Client: The target is a DUF3168 domain-containing protein from Hymenobacter, with this sequence: MPTYDPILTIQKAVFKALGEAQINYVSTPISIYEFVPESAPNHYILLSQQSCIPGATSAARCKVWECTILLDIVTGFPSIQQSTSTVAGEIAAQVLEVLEGKRLELTNGFQMSPTQLIMSNNLIDNKTKDMIDVHRFLRFSFGLEQHQ

The starting binder is: GERAERRRHRALFARVRQLFVMAQDADWLIRSGRDVDEGFRLYQRIIDEIEELERNARDDNERSVYRQVRDNVEDRMEIDARLALRLALRRRR

The predicted pose of the binder on its target:
Amino acid sequence: MPTYDPILTIQKAVFKALGEAQINYVSTPISIYEFVPESAPNHYILLSQQSCIPGATSAARCKVWECTILLDIVTGFPSIQQSTSTVAGEIAAQVLEVLEGKRLELTNGFQMSPTQLIMSNNLIDNKTKDMIDVHRFLRFSFGLEQHQ
Amino acid sequence: GERAERRRHRALFARVRQLFVMAQDADWLIRSGRDVDEGFRLYQRIIDEIEELERNARDDNERSVYRQVRDNVEDRMEIDARLALRLALRRRR
């Protein structure tokens, strides 16, 4: 009975789910990164801060974990645009459609409760005088069980 | 140059993401009832750290980013303070 890393399991499931959803902006696919490359486009999703803590276990036969993932939706555009938060919001809506309230397909004997959004924040970054980045941070919680 | 500015920007937002996660940890301590006093102590440490980051910000944009973070954290803390008050009132008195 191997013990598997719950963070790796949920991370793979999230990447798979978001990738299959073909999240886009104006029909252009939105890339999802763990590490932002030098050549990153102006619009992308960064899978960031991940955590997993053991939950209260009532019996040795079932391990319970609370895992979290922070998604940083980054959108860049010229400073003169009137509705600078709309693009990040549209991408966030697609992410929510994929994850919020859903039970993702997990491997390695894990099962999960429905995904919960636990944080949604905006932040505006006046990157240069001509360019603005708008960030939408979404943090999700995943209750995982591994039956031994 | 450009490369150094990109690295600085990435570092800035790595810090921002870390601060939000810490604030969520404080929120969880309070809302779960696990350790309400520690939750508020953690909030105070986070706010103190953000205030220092604002003071040491290298330019107006960096300062503005940290101010936005502080505003978000303070809003969350106020919600949690109202919750803690409601719980105290429910214990009678």

Consultant: All structures and binding effects discussed here are computed predictions, not measurements.

Client: What happens with R10M, F13Y and Q18L together in the binder's first helix? Phe13 packs against target Leu123, Asp125, His135 and Phe137. Arg10 only grazes target Val36 and Glu38, and Gln18 brushes target Gln49.

Consultant: This variant is expected to be a much weaker binder, so the starting design remains the running best. No reliable pose emerges, and the blame cannot be assigned to any one substitution.

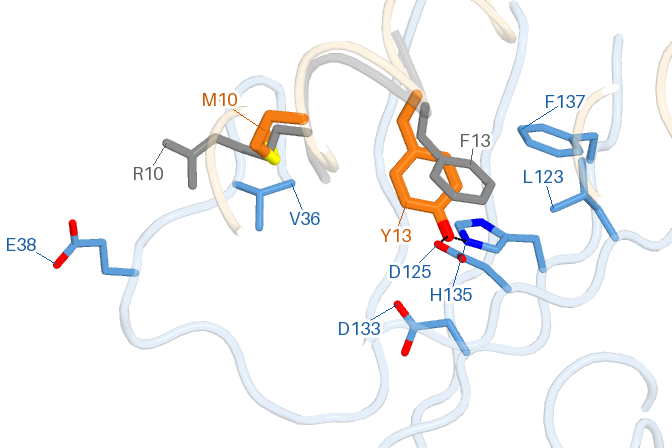
F13Y and R10M near target Val36, Glu38, Leu123, Asp125, His135 and Phe137, with old side chains gray, new ones orange and target residues blue. Throughout, dashed lines are the polar contacts of just the one model drawn; the text follows the consensus of the predictions, so the two can differ.

Client: And F13M alone, at that same phenylalanine?

Consultant: It is predicted to stabilize the complex and joins the running best. Met13 keeps target Leu123, Asp125 and His135 but leaves Phe137, while binder Gln24 gains target Met119. A flexible nonpolar chain may fit this partly polar patch more easily than a rigid ring.

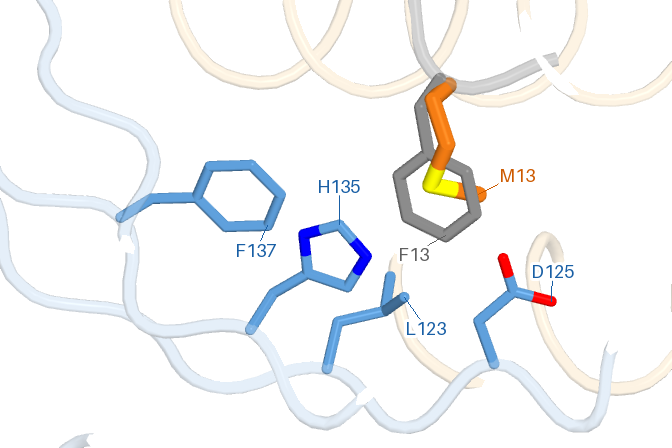
F13M with target Leu123, Asp125, His135 and Phe137.

Client: What about R34A? Binder Arg34 lies in a loop, without a lasting target contact.

Consultant: Predicted stability is essentially unchanged, and the running best keeps arginine. Alanine makes no steady contact either, so there is apparently little to lose or gain.

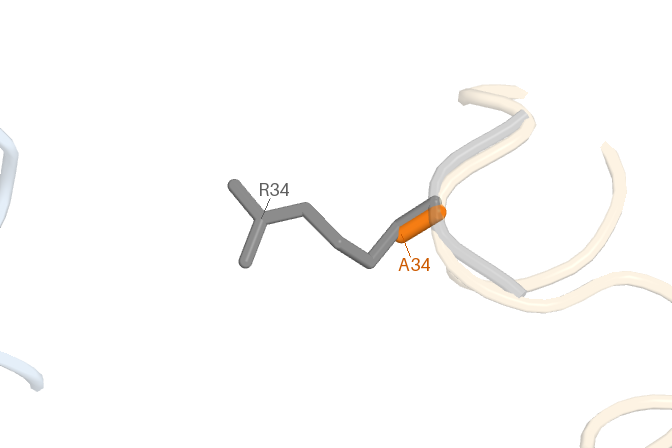
R34A, with no target residue near enough to show.

Client: R17D reverses a charge in the first helix. Arg17 forms a salt bridge with target Asp72, hydrogen-bonds to Ser48 and packs against Leu70 and Phe137.

Consultant: The variant is expected to be a weaker binder and is dropped. Asp17 touches only target Gln49, and binder Met13 and Val16 lose packing too, despite some gains elsewhere. Aspartate probably lacks both the reach and the charge to pair with target Asp72.

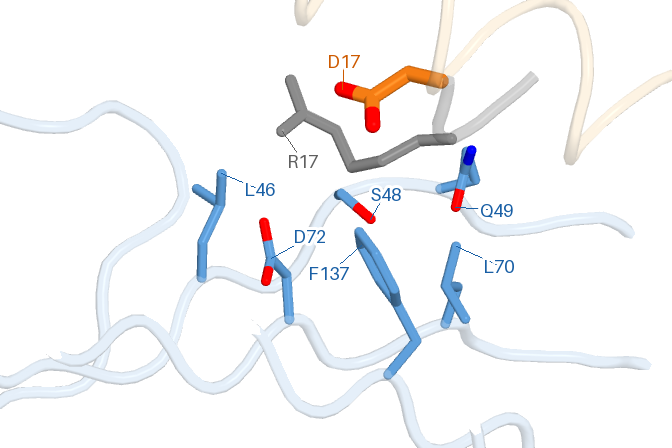
R17D with target Leu46, Ser48, Gln49, Leu70, Asp72 and Phe137.

Client: In the third helix, binder Arg76 hardly reaches target Met119 and Asn121. How does R76Y fare?

Consultant: It is predicted to destabilize the complex, so arginine stays. Tyr76 packs against both residues and hydrogen-bonds to Asn121, but binder Phe20 loses target Leu123. The added contacts may come at the expense of the central fit.

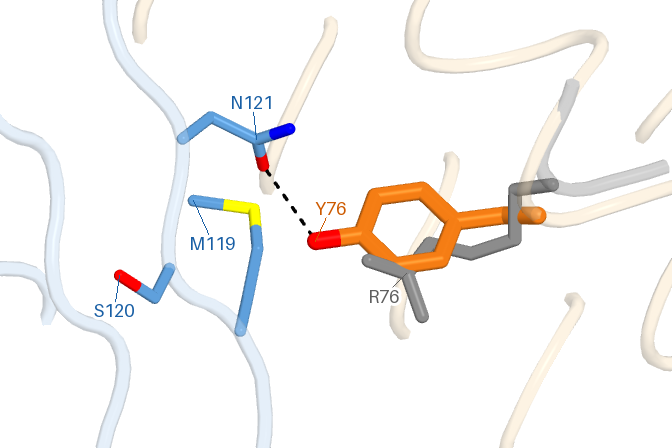
R76Y with target Met119, Ser120 and Asn121.

Client: What does Q68I do? Binder Gln68, also in the third helix, rests on target Leu123 and hydrogen-bonds to the backbone of Ile124.

Consultant: A large destabilization is predicted, and it is not kept. No dependable pose is found. Isoleucine cannot hydrogen-bond through its side chain, which may leave the target's strand backbone without a partner.

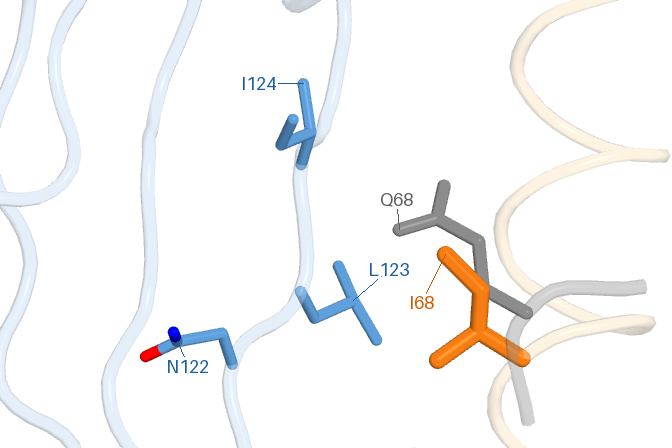
Q68I with target Asn122, Leu123 and Ile124.

Client: How about A14G in the first helix, where the alanine just brushes target Gln49?

Consultant: Expected binding is about level with the running best, which retains alanine. Glycine grazes Gln49 in the same way, suggesting the methyl group contributes little.

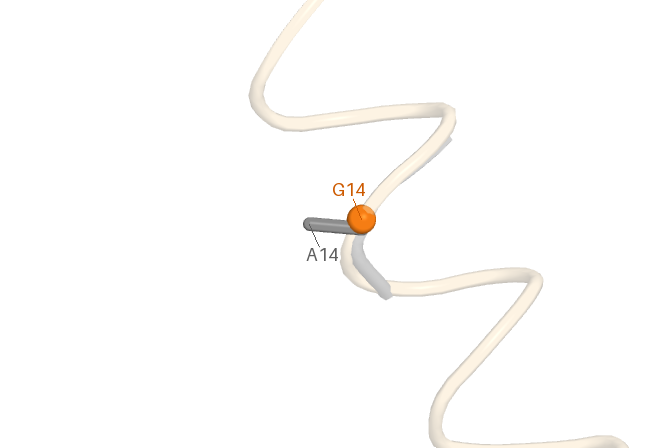
A14G, with no target residue within drawing distance.

Client: Does Q68L differ from isoleucine in replacing the glutamine that meets target Leu123 and Ile124?

Consultant: It too is expected to be a far weaker binder and is discarded. Again the pose cannot be trusted. Two differently branched hydrophobes faring alike points to the missing hydrogen bond as the likely cause.

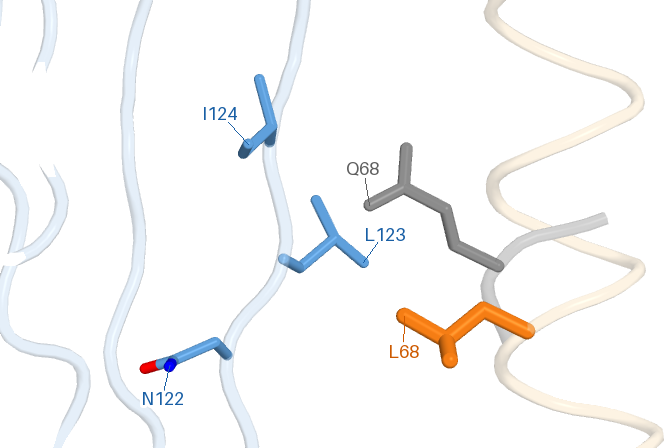
Q68L with target Asn122, Leu123 and Ile124.

Client: What of R6E? Binder Arg6, early in the first helix, makes only glancing contact with target Glu38.

Consultant: The prediction is a destabilized complex, so Arg6 remains. Glu6 puts a negative charge close to Glu38, and binder Arg17 loses packing on target Asp72 and Phe137, though other contacts appear. Repulsion plausibly disturbs the helix's placement.

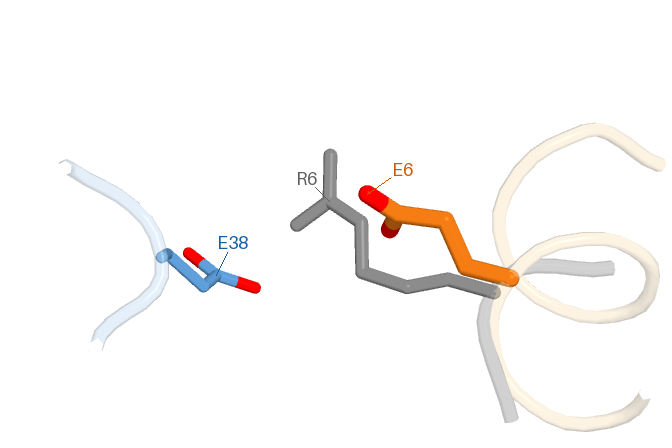
R6E with target Glu38.

Client: And W28Q? Binder Trp28, late in the first helix, has no consistent target contact.

Consultant: This variant is expected to be a stronger binder and becomes the running best. Gln28 has no consistent contact either, so the interface does not explain the gain.

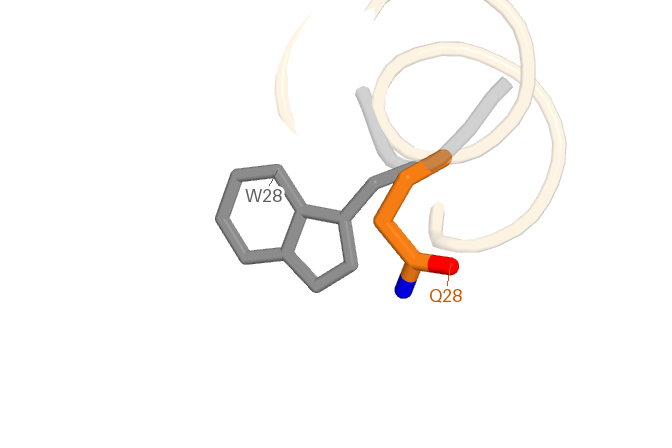
W28Q, with no target residue close enough to appear.

Client: Nearby, binder Asp25 forms a salt bridge with target Arg139. What follows from D25S?

Consultant: Weaker binding is expected, and aspartate stays. Ser25 holds no steady contact and the pose shifts, creating some contacts but pulling binder Met13 and Phe20 off target Leu123. The salt bridge probably helps keep the helix in register.

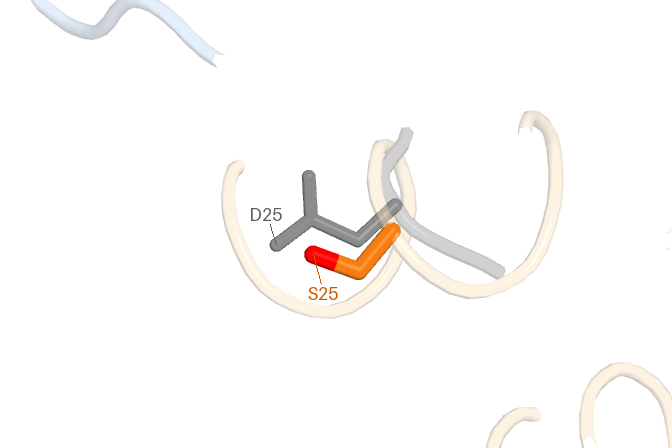
D25S, with the old binder overlaid on the new pose and no target residue near enough to draw.

Client: What about N72F in the third helix, where binder Asn72 hydrogen-bonds to target Asn121?

Consultant: On this running best it is predicted to destabilize the complex and is set aside. Phe72 packs against target Met119 and Asn121, but the hydrogen bond goes, and binder Gln24 loses Met119. The ring may compete with its current neighbors for that surface.

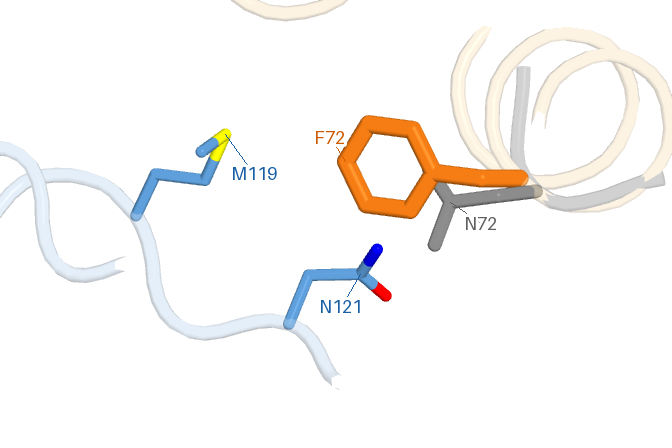
N72F with target Met119 and Asn121.

Client: F20L shrinks a first-helix residue that lies against target Met119, Asn121, Leu123 and Phe137. What is the result?

Consultant: Stabilization is predicted, and the running best takes on leucine. Leu20 keeps only Met119 and Phe137, while binder Met13 and Val16 also shed contacts. Leucine might fit with less strain, but the contacts alone do not account for the improvement.

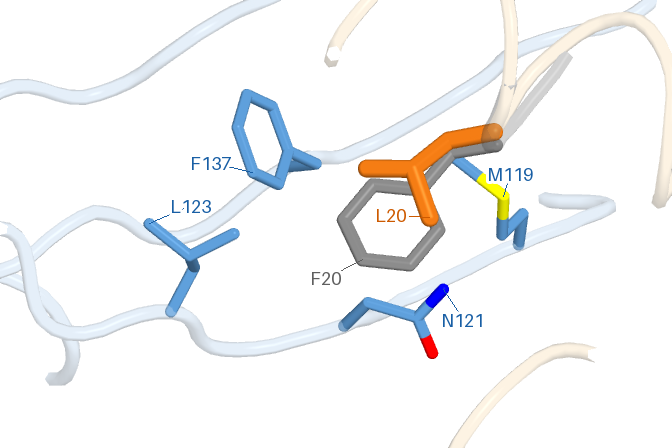
F20L with target Met119, Asn121, Leu123 and Phe137.

Client: Consider R6S, Q24V and V69I together. Binder Arg6 now forms a salt bridge with target Glu38. Gln24 packs against target Ile118 and Met119 and hydrogen-bonds to Arg139, while third-helix Val69 skims target Leu123.

Consultant: The combination is expected to be a much weaker binder and is not carried forward. Ser6 loses the salt bridge, Val24 touches target Thr68 and Arg139 without hydrogen bonding, and Ile69 packs on Leu123. Binder Val21 and Asp25 also lose their polar links to Arg139. Those losses may outweigh the new packing, though no single substitution is isolated.

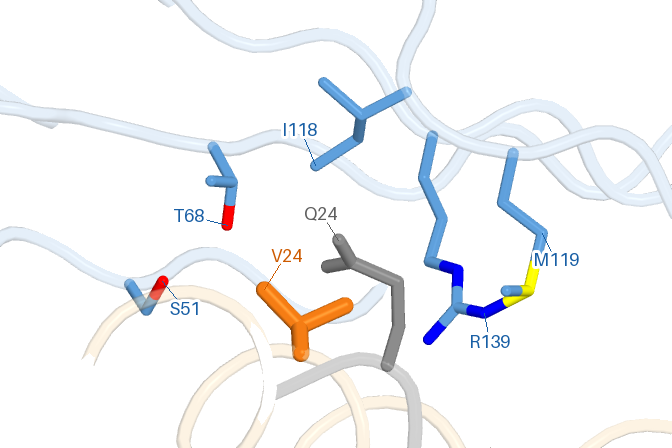
Q24V with target Ser51, Thr68, Ile118, Met119 and Arg139.

Client: And E5A, Q24S and N72F together? Binder Glu5 has no steady contact, Gln24 meets target Ile118, Met119 and Arg139, and Asn72 now only brushes target Asn122.

Consultant: Together they are predicted to stabilize the complex, and all are kept. Ala5 stays clear of the target, Ser24 retains Met119 and the Arg139 hydrogen bond, and Phe72 packs on Met119 and Asn121. Binder Val16 regains target Phe137, and Gln28 reaches Ile118. Smaller residues at binder positions 20 and 24 may now leave room for the ring, which displaces no hydrogen bond this time, but the credit cannot be divided.

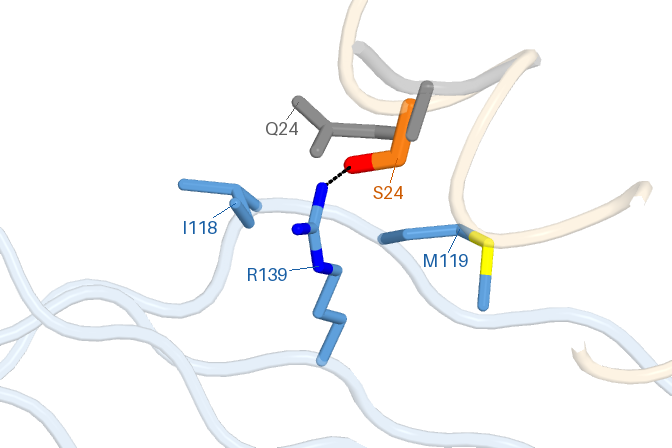
Q24S with target Ile118, Met119 and Arg139.

Client: Which design is best overall?

Consultant: That last variant, carrying E5A, F13M, F20L, Q24S, W28Q and N72F. It has a confidently modelled interface and is expected to be a far stronger binder than the start. Its sequence is: GERAARRRHRALMARVRQLLVMASDADQLIRSGRDVDEGFRLYQRIIDEIEELERNARDDNERSVYRQVRDFVEDRMEIDARLALRLALRRRR

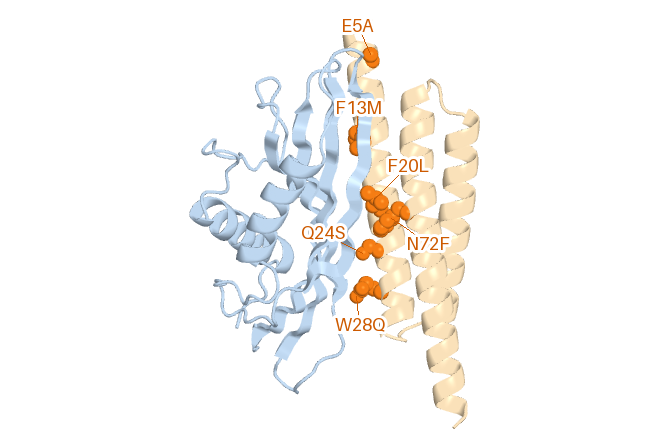
The final complex, with the target pale blue, the binder pale orange and side chains that differ from the start as orange spheres.

Client: What does this target want from a binder?

Consultant: The predictions favor nonpolar packing on its strands, held by polar anchors. Binder Met13 meets target His135, while Val16 and Leu20 cover Phe137, with methionine and leucine preferred to phenylalanine at 13 and 20. Binder Phe72 on target Met119 and Asn121 is favored only alongside other substitutions.

For anchors, they favor a long positive side chain at binder position 17 for target Asp72, an acid at 25 and probably a hydrogen-bonding residue at 24 for target Arg139, and glutamine at 68 for the backbone of target Ile124. Binder His9 and Asn61 also hydrogen-bond to target Asp125, though neither is varied.

They disfavor acids at binder positions 6 and 17, aliphatic replacements at 68, tyrosine at 76, and trading polar anchors for extra packing.